Nanobody mutations against a Liberibacter PD-(D/E)XK nuclease family protein

An isoleucine on a β-strand marked the centre of this site on a PD-(D/E)XK nuclease family protein from Liberibacter, where the starting nanobody met both its side chain and its backbone. All structures and binding effects described here were predicted by computation, and none was measured in the laboratory.

Target sequence: MFYKKHILVSGRIDQISISQKNIFIFEYKTHHHVPEEIECIPSSHIAQLSIYEKILKDSYPDKSLTCLLIYVSQPKIFIIPQDKLNKAFAEIETTIS

Starting nanobody: QVQLVESGGSLVQPGGSLRLSCAASGRTDSLLAMGWFRQAPGKEREFVAAIILKVGLKNYADSAKGRFTLSRDNTKNTVYLQMNSLKPDDTAVYYCAASSKGGYIRNKDDYDYWGQGTQVTVSS

Residues are numbered sequentially along each chain, without an antibody numbering scheme. The central isoleucine was the target's Ile77. The binder's CDR3 ran alongside it, with Ile105 and Gly103 forming main-chain hydrogen bonds to target Ile77 and Ile79, and Tyr104 lying against target Lys76 and Phe78. CDR2 covered target Phe24, Phe26, Leu68, Ile77 and Ile79, while Leu32 of CDR1 also reached Ile79. Each step mutated the working design, meaning the best so far, and was judged against it.

Step 1. With V55I/S99I applied, predicted binding was reduced. Val55 in CDR2 had rested against target Phe24 and Phe26, whereas Ser99 in CDR3 had no steady contact. The variant could not be placed reliably on the target, so neither isoleucine could be assessed, and the starting sequence remained the working design.

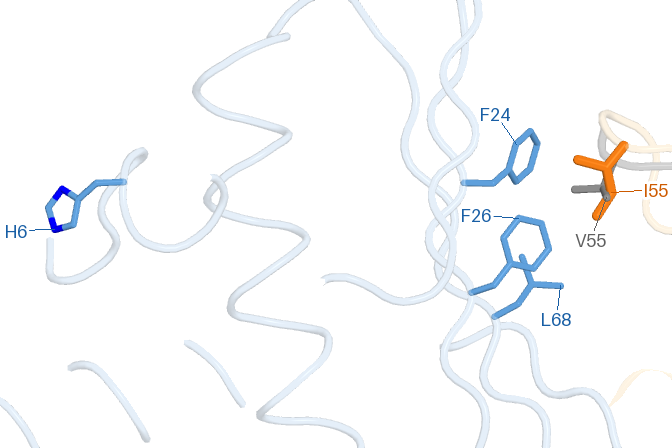
V55I beside target Phe24, Phe26 and Leu68, with the old side chain gray, the new one orange and target residues blue. Only one of the repeated predictions is pictured each time, with dashes for its possible hydrogen bonds; a bond that most other predictions lack is treated as absent in the text.

Step 2. The computed effect of V55I/K58T was roughly neutral. Ile55 met the same target phenylalanines as valine had, and CDR2 position 58 made no steady contact as lysine or threonine. Binder Lys54 gained a hydrogen bond to target Asn22, while binder Ile52 lost touch with Leu68. The pair was not kept, but this tolerance of V55I suggested that S99I had caused the earlier trouble.

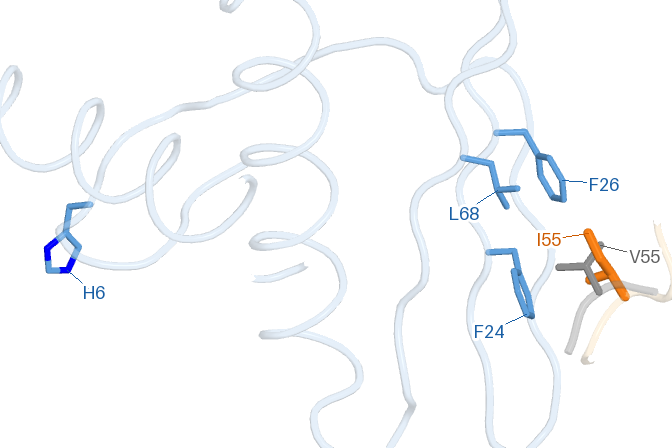
V55I with target His6, Phe24, Phe26 and Leu68.

Step 3. K58T/R106G made the modelled interaction far stronger and gave a new working design. Thr58 only grazed target Ile77, and CDR3 position 106 had no steady contact before or after. Nearby, binder Asn59 gained a hydrogen bond to the backbone of target Pro75. Removing two long, positive side chains may have let the loops settle, though the contacts hardly explained so large a gain and neither mutation was tested alone.

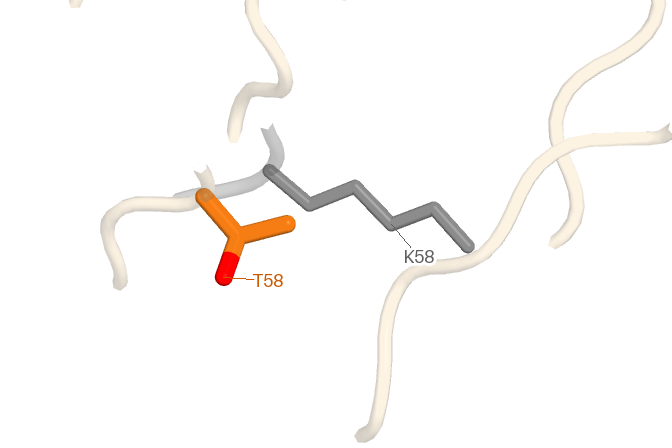
K58T, with no target residue near enough to be drawn.

Step 4. In the V55I/I105V variant, the binder's predicted hold was stronger, and both mutations were carried forward. Ile55 stayed against target Phe24 and Phe26. Val105 preserved the main-chain bond to target Ile77 and the side-chain contacts with Ile77 and Ile79, while binder Asn59 added a bond to the Ile77 backbone. Valine, β-branched like isoleucine but shorter, suits a strand and perhaps allowed a closer approach, although the credit belonged to the pair.

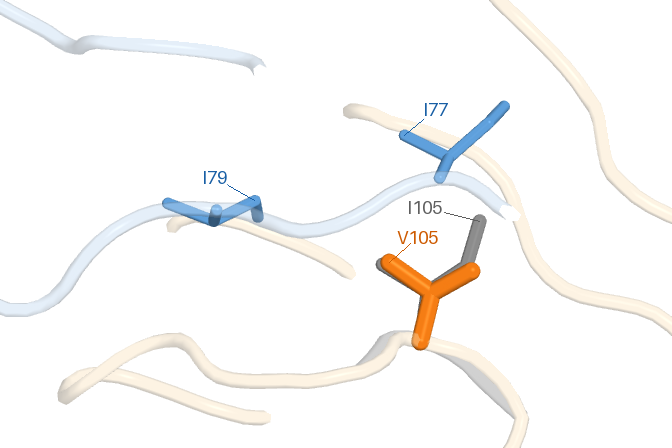
I105V with target Ile77 and Ile79.

Step 5. Following I52W/T58L, the binder was expected to bind far less tightly, and both were discarded. In CDR2, Ile52 had nestled against target Ile77 and Ile79, with Thr58 just brushing Ile77. No convincing complex emerged. An indole ring may simply have been too large for the space that isoleucine filled.

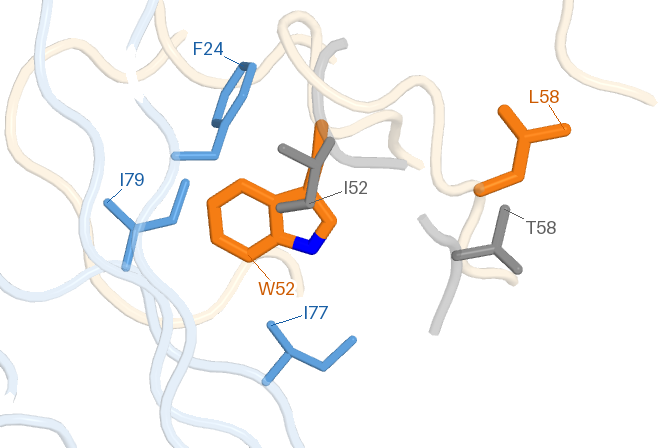
I52W/T58L near target Phe24, Ile77 and Ile79.

Step 6. With T58W/V105K applied, computed binding fell sharply, so the working design stood. Thr58 had been peripheral, but Val105 had paired with the target strand and covered Ile77 and Ile79. The variant found no dependable binding position. Placing a charge against those isoleucines was a plausible cause, though the bulky tryptophan could have contributed.

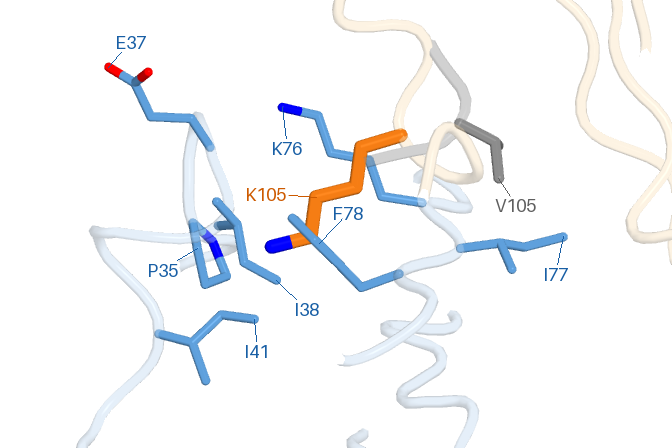
V105K laid onto the earlier design's pose, with target residues including Glu37, Ile38, Lys76, Ile77 and Phe78.

Step 7. The predicted effect of A33V/N59V was a large reduction, and the pair was dropped. CDR1 position 33 skimmed target Ile79 as either residue. Valine at 59, lacking asparagine's amide, lost the bonds to the target's Pro75 and Ile77 backbone and kept only a glancing contact with Ile77. Binder Val105 also left Ile79, and framework Lys65 lost a bond it had by then formed to the backbone of target Gln74.

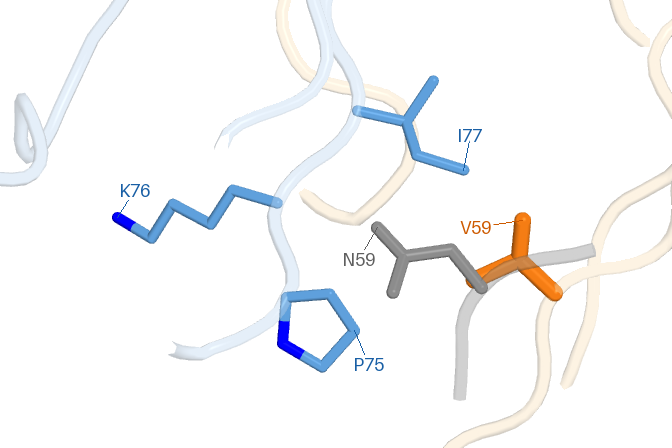
N59V with target Pro75, Lys76 and Ile77.

Step 8. Relative to the working design, N59R/Y104W made the modelled interaction far weaker and was set aside. Trp104 met target Lys76 and Phe78 as tyrosine had. Arg59 lay against target Pro75 and Ile77 and bonded to the Pro75 backbone, but no longer to that of Ile77. The binder's Lys54 and Lys65 also lost their bonds to Asn22 and Gln74. A long hydrogen-bond donor apparently could not reproduce the compact amide's geometry.

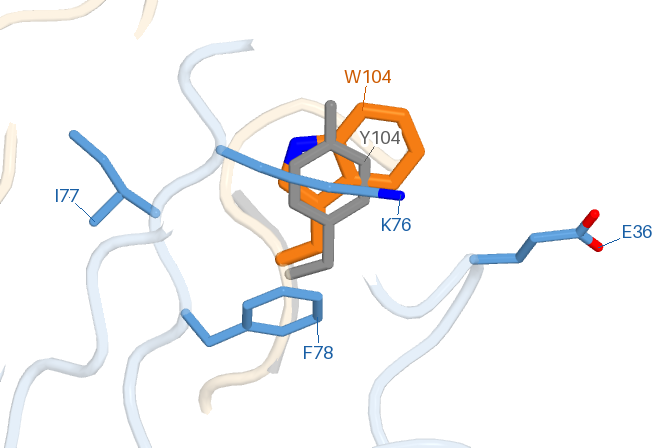
Y104W with target Glu36, Lys76, Ile77 and Phe78.

Step 9. In the N59L/G103M variant, the predicted hold was much weaker, and neither mutation was kept. Both original residues had bonded to the target backbone, Asn59 at Pro75 and Ile77 and Gly103 at Ile79. The variant's placement was too uncertain to read. Leucine's side chain cannot hydrogen-bond, and methionine may have crowded a spot where glycine let the two backbones meet.

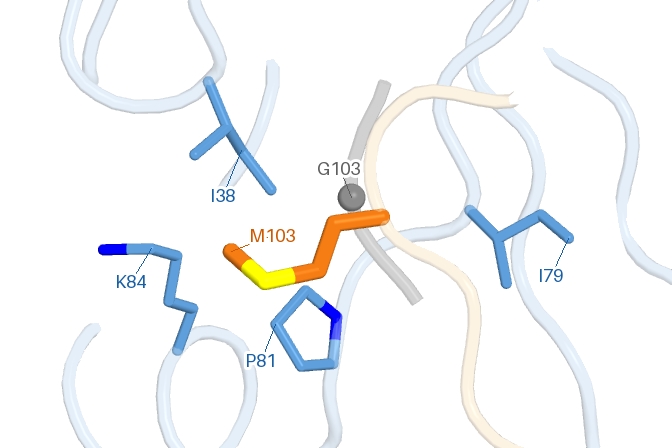
G103M near target Ile38, Ile79, Pro81 and Lys84.

Step 10. Following L57I/G102A, the binder was expected to bind less tightly, leaving the working design unchanged. In CDR2, Ile57 retained leucine's contact with target Ile77 and added Phe26. In CDR3, Ala102 pressed against target Ile79 and Pro81, which glycine had only brushed. Binder Lys54, however, lost its bond to Asn22, so the extra nonpolar contact may have come with a less favorable seating.

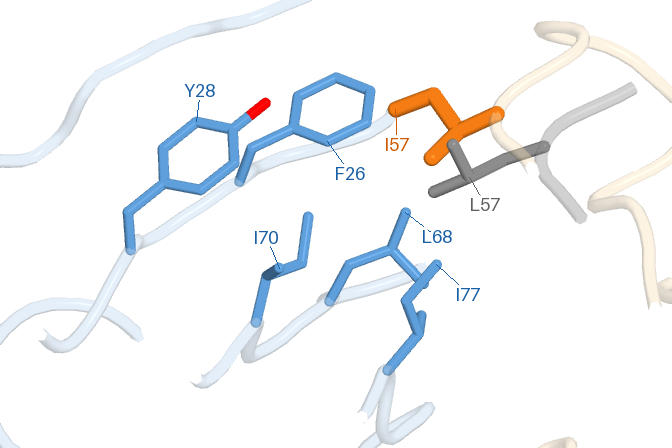
L57I with target Phe26, Tyr28, Leu68, Ile70 and Ile77.

Step 11. With I52F/G103R applied, predicted binding was greatly reduced, and the variant was rejected. Ile52 had covered target Ile77 and Ile79, and Gly103 had paired with the Ile79 backbone. No trustworthy arrangement was found. Each position had again received a larger residue, consistent with limited room at either or both.

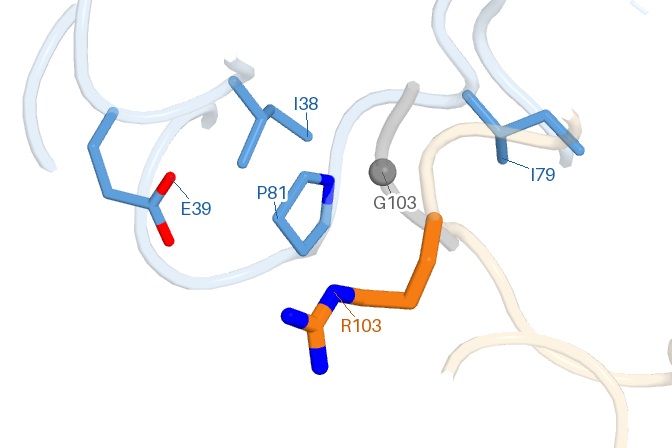
G103R near target Ile38, Glu39, Ile79 and Pro81.

Step 12. The computed effect of I55V/Y104S was a steep decline, so Ile55 and Tyr104 stayed. Valine still met target Phe24 and Phe26, but Ser104 reached only Phe78, giving up Lys76. Binder Asn59 lost its bonds to the target backbone, and Lys54 its bond to Asn22. Since valine had served at 55 before, losing the aromatic ring that lay along the lysine was the likelier cause.

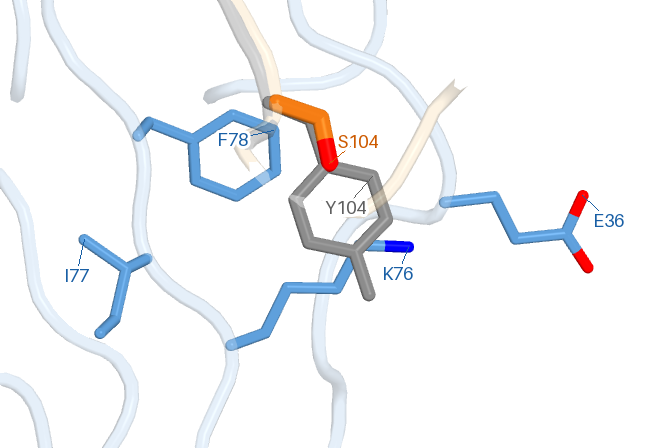
Y104S with target Glu36, Lys76, Ile77 and Phe78.

Step 13. G103D/N107M made the modelled interaction much weaker and was not adopted. In CDR3, Gly103 had bonded to the target's Ile79 backbone, while Asn107 had merely grazed target Glu37. The variant had no well-defined position on the target. Aspartate would have brought both bulk and charge to a close backbone pairing, making it the more natural suspect.

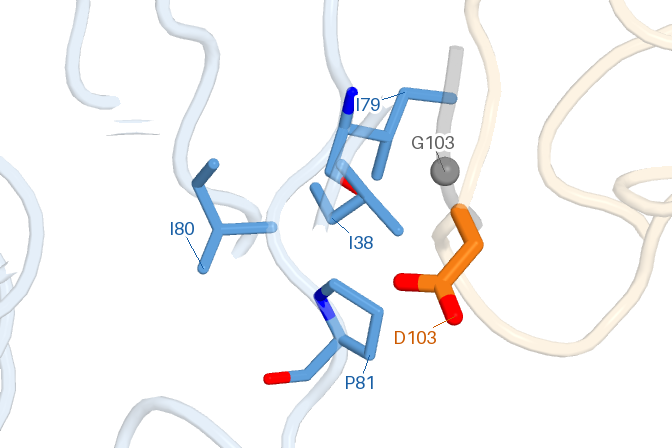
G103D laid onto the earlier design's pose, with target Ile38, Ile79, Ile80 and Pro81.

Step 14. In the L57E/G102D variant, the predicted hold was far weaker, and the working design was retained. Glu57 left target Ile77 for Phe26 and Ile70 and hydrogen-bonded to Tyr28, while Asp102 pressed against target Ile79 and Pro81. Binder Ile55 gained Leu68 and Asn59 gained Lys76, but Lys54 lost its Asn22 bond. The cost of stripping water from carboxylates on a largely nonpolar surface probably outweighed the new contacts.

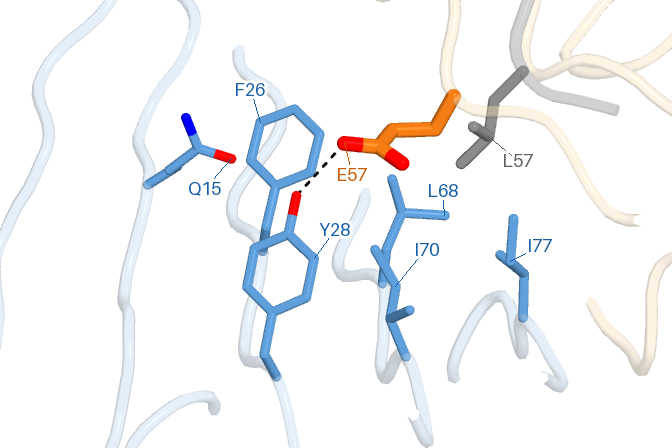
L57E with target residues including Phe26, Tyr28, Ile70 and Ile77.

Step 15. Following K54L/N59I, the binder was expected to bind much less tightly, and both were discarded. Leu54 in CDR2 stayed against target Phe24 but lost lysine's contact and bond with Asn22. Ile59 still met target Ile77 without asparagine's bonds to the backbone, and binder Lys65 released Gln74. Nonpolar contact seemed a poor substitute for these polar anchors.

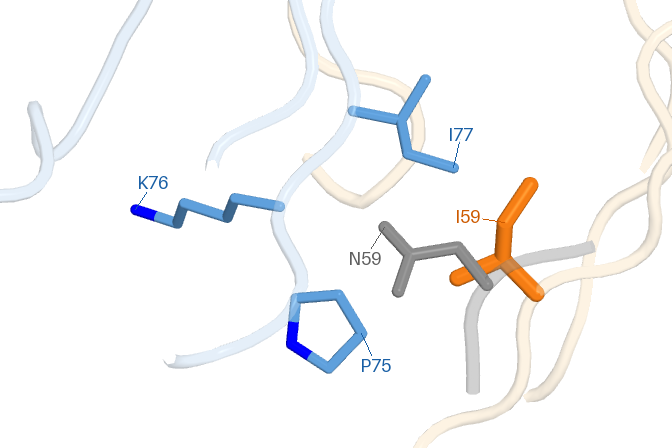
N59I with target Pro75, Lys76 and Ile77.

Step 16. With N59M/G103I applied, computed binding dropped heavily, and the pair was left behind. The replaced residues had tied the binder to the target backbone at Pro75, Ile77 and Ile79, and the variant could not be docked with any assurance. Methionine offered no amide, and branched isoleucine presumably needed room that glycine had not.

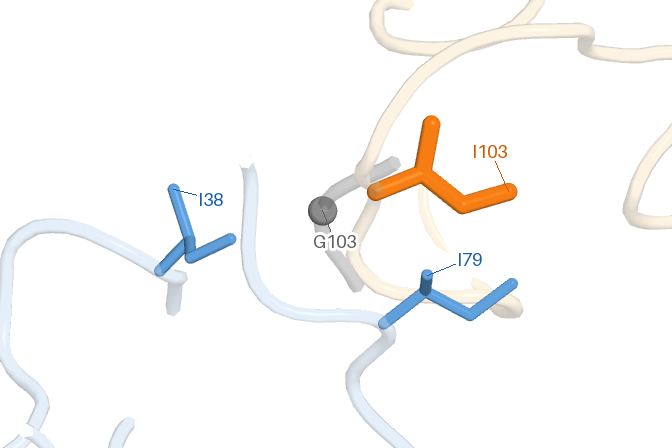
G103I near target Ile38 and Ile79.

Step 17. The predicted effect of N59G/V105T was a large loss, so neither was kept. Gly59 gave up the bonds to target Pro75 and Ile77 and scarcely reached the latter. Thr105 kept the main-chain bond and side-chain contact with Ile77 and added a bond to its backbone, but lost Ile79. Even removing the side chain at 59 fared badly in this pair, suggesting that the amide mattered more than size alone.

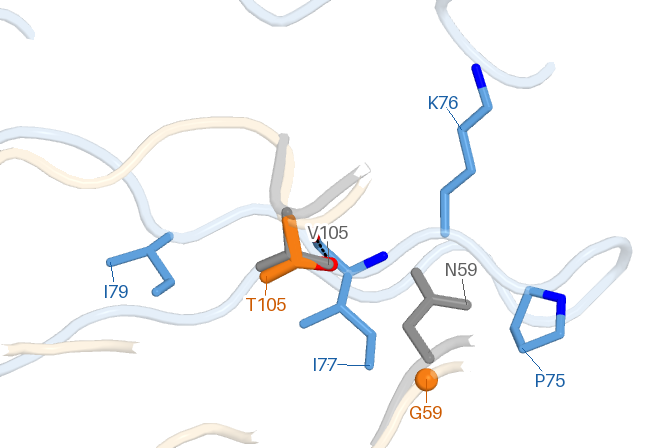
N59G/V105T with target Pro75, Lys76, Ile77 and Ile79.

Step 18. Relative to the working design, I52W/Y104F made the modelled interaction far weaker and was rejected. Ile52 had lain against target Ile77 and Ile79, and Tyr104 against Lys76 and Phe78. No reliable complex was obtained. Phenylalanine removed only a hydroxyl, whereas every aromatic replacement at 52 had accompanied this same result, which pointed to the tryptophan.

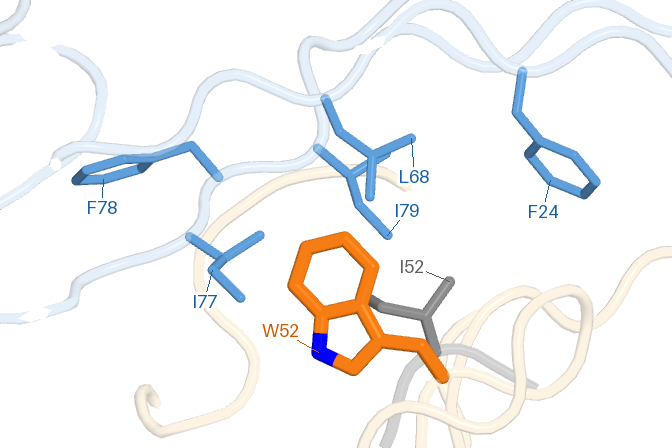
I52W near target Phe24, Leu68, Ile77, Phe78 and Ile79.

The best design overall was that of step 4, carrying V55I/K58T/I105V/R106G. Its predicted binding was far better than the starting nanobody's, although the modelled interface was only moderately confident.

Final nanobody: QVQLVESGGSLVQPGGSLRLSCAASGRTDSLLAMGWFRQAPGKEREFVAAIILKIGLTNYADSAKGRFTLSRDNTKNTVYLQMNSLKPDDTAVYYCAASSKGGYVGNKDDYDYWGQGTQVTVSS

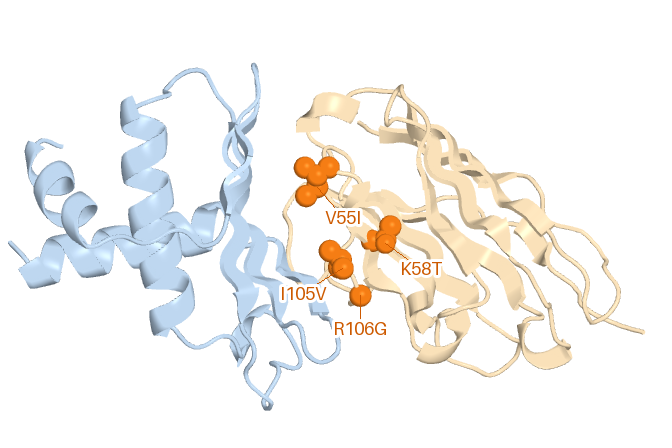
The final complex, with the target pale blue, the binder pale orange and side chains that differ from the start as orange spheres.

The predictions favored a binder that paired with the target's Lys76 to Ile79 strand and covered the hydrophobic surface beside it. In CDR3 this meant glycine at 103 against the Ile79 backbone, an aromatic ring at 104 over Lys76 and Phe78, and a compact, branched nonpolar residue at 105 against Ile77 and Ile79. In CDR2, they favored asparagine at 59 for bonding to the Pro75 and Ile77 backbone, with aliphatic side chains at 52, 55 and 57 over the target's isoleucines and phenylalanines. Binder Leu32 added cover for Ile79, and Lys54 and Lys65 supplied bonds to target Asn22 and Gln74. Thr58 and Gly106 were favored together despite little direct contact.

The predictions argued against aromatic bulk at binder position 52, larger residues at 103, replacement of Asn59, and charges at 57, 102 or 105. Because mutations always came in pairs, these single-position preferences remained inferences. Added contacts alone did not improve predicted binding, and the best designs preserved a close fit to the target's backbone.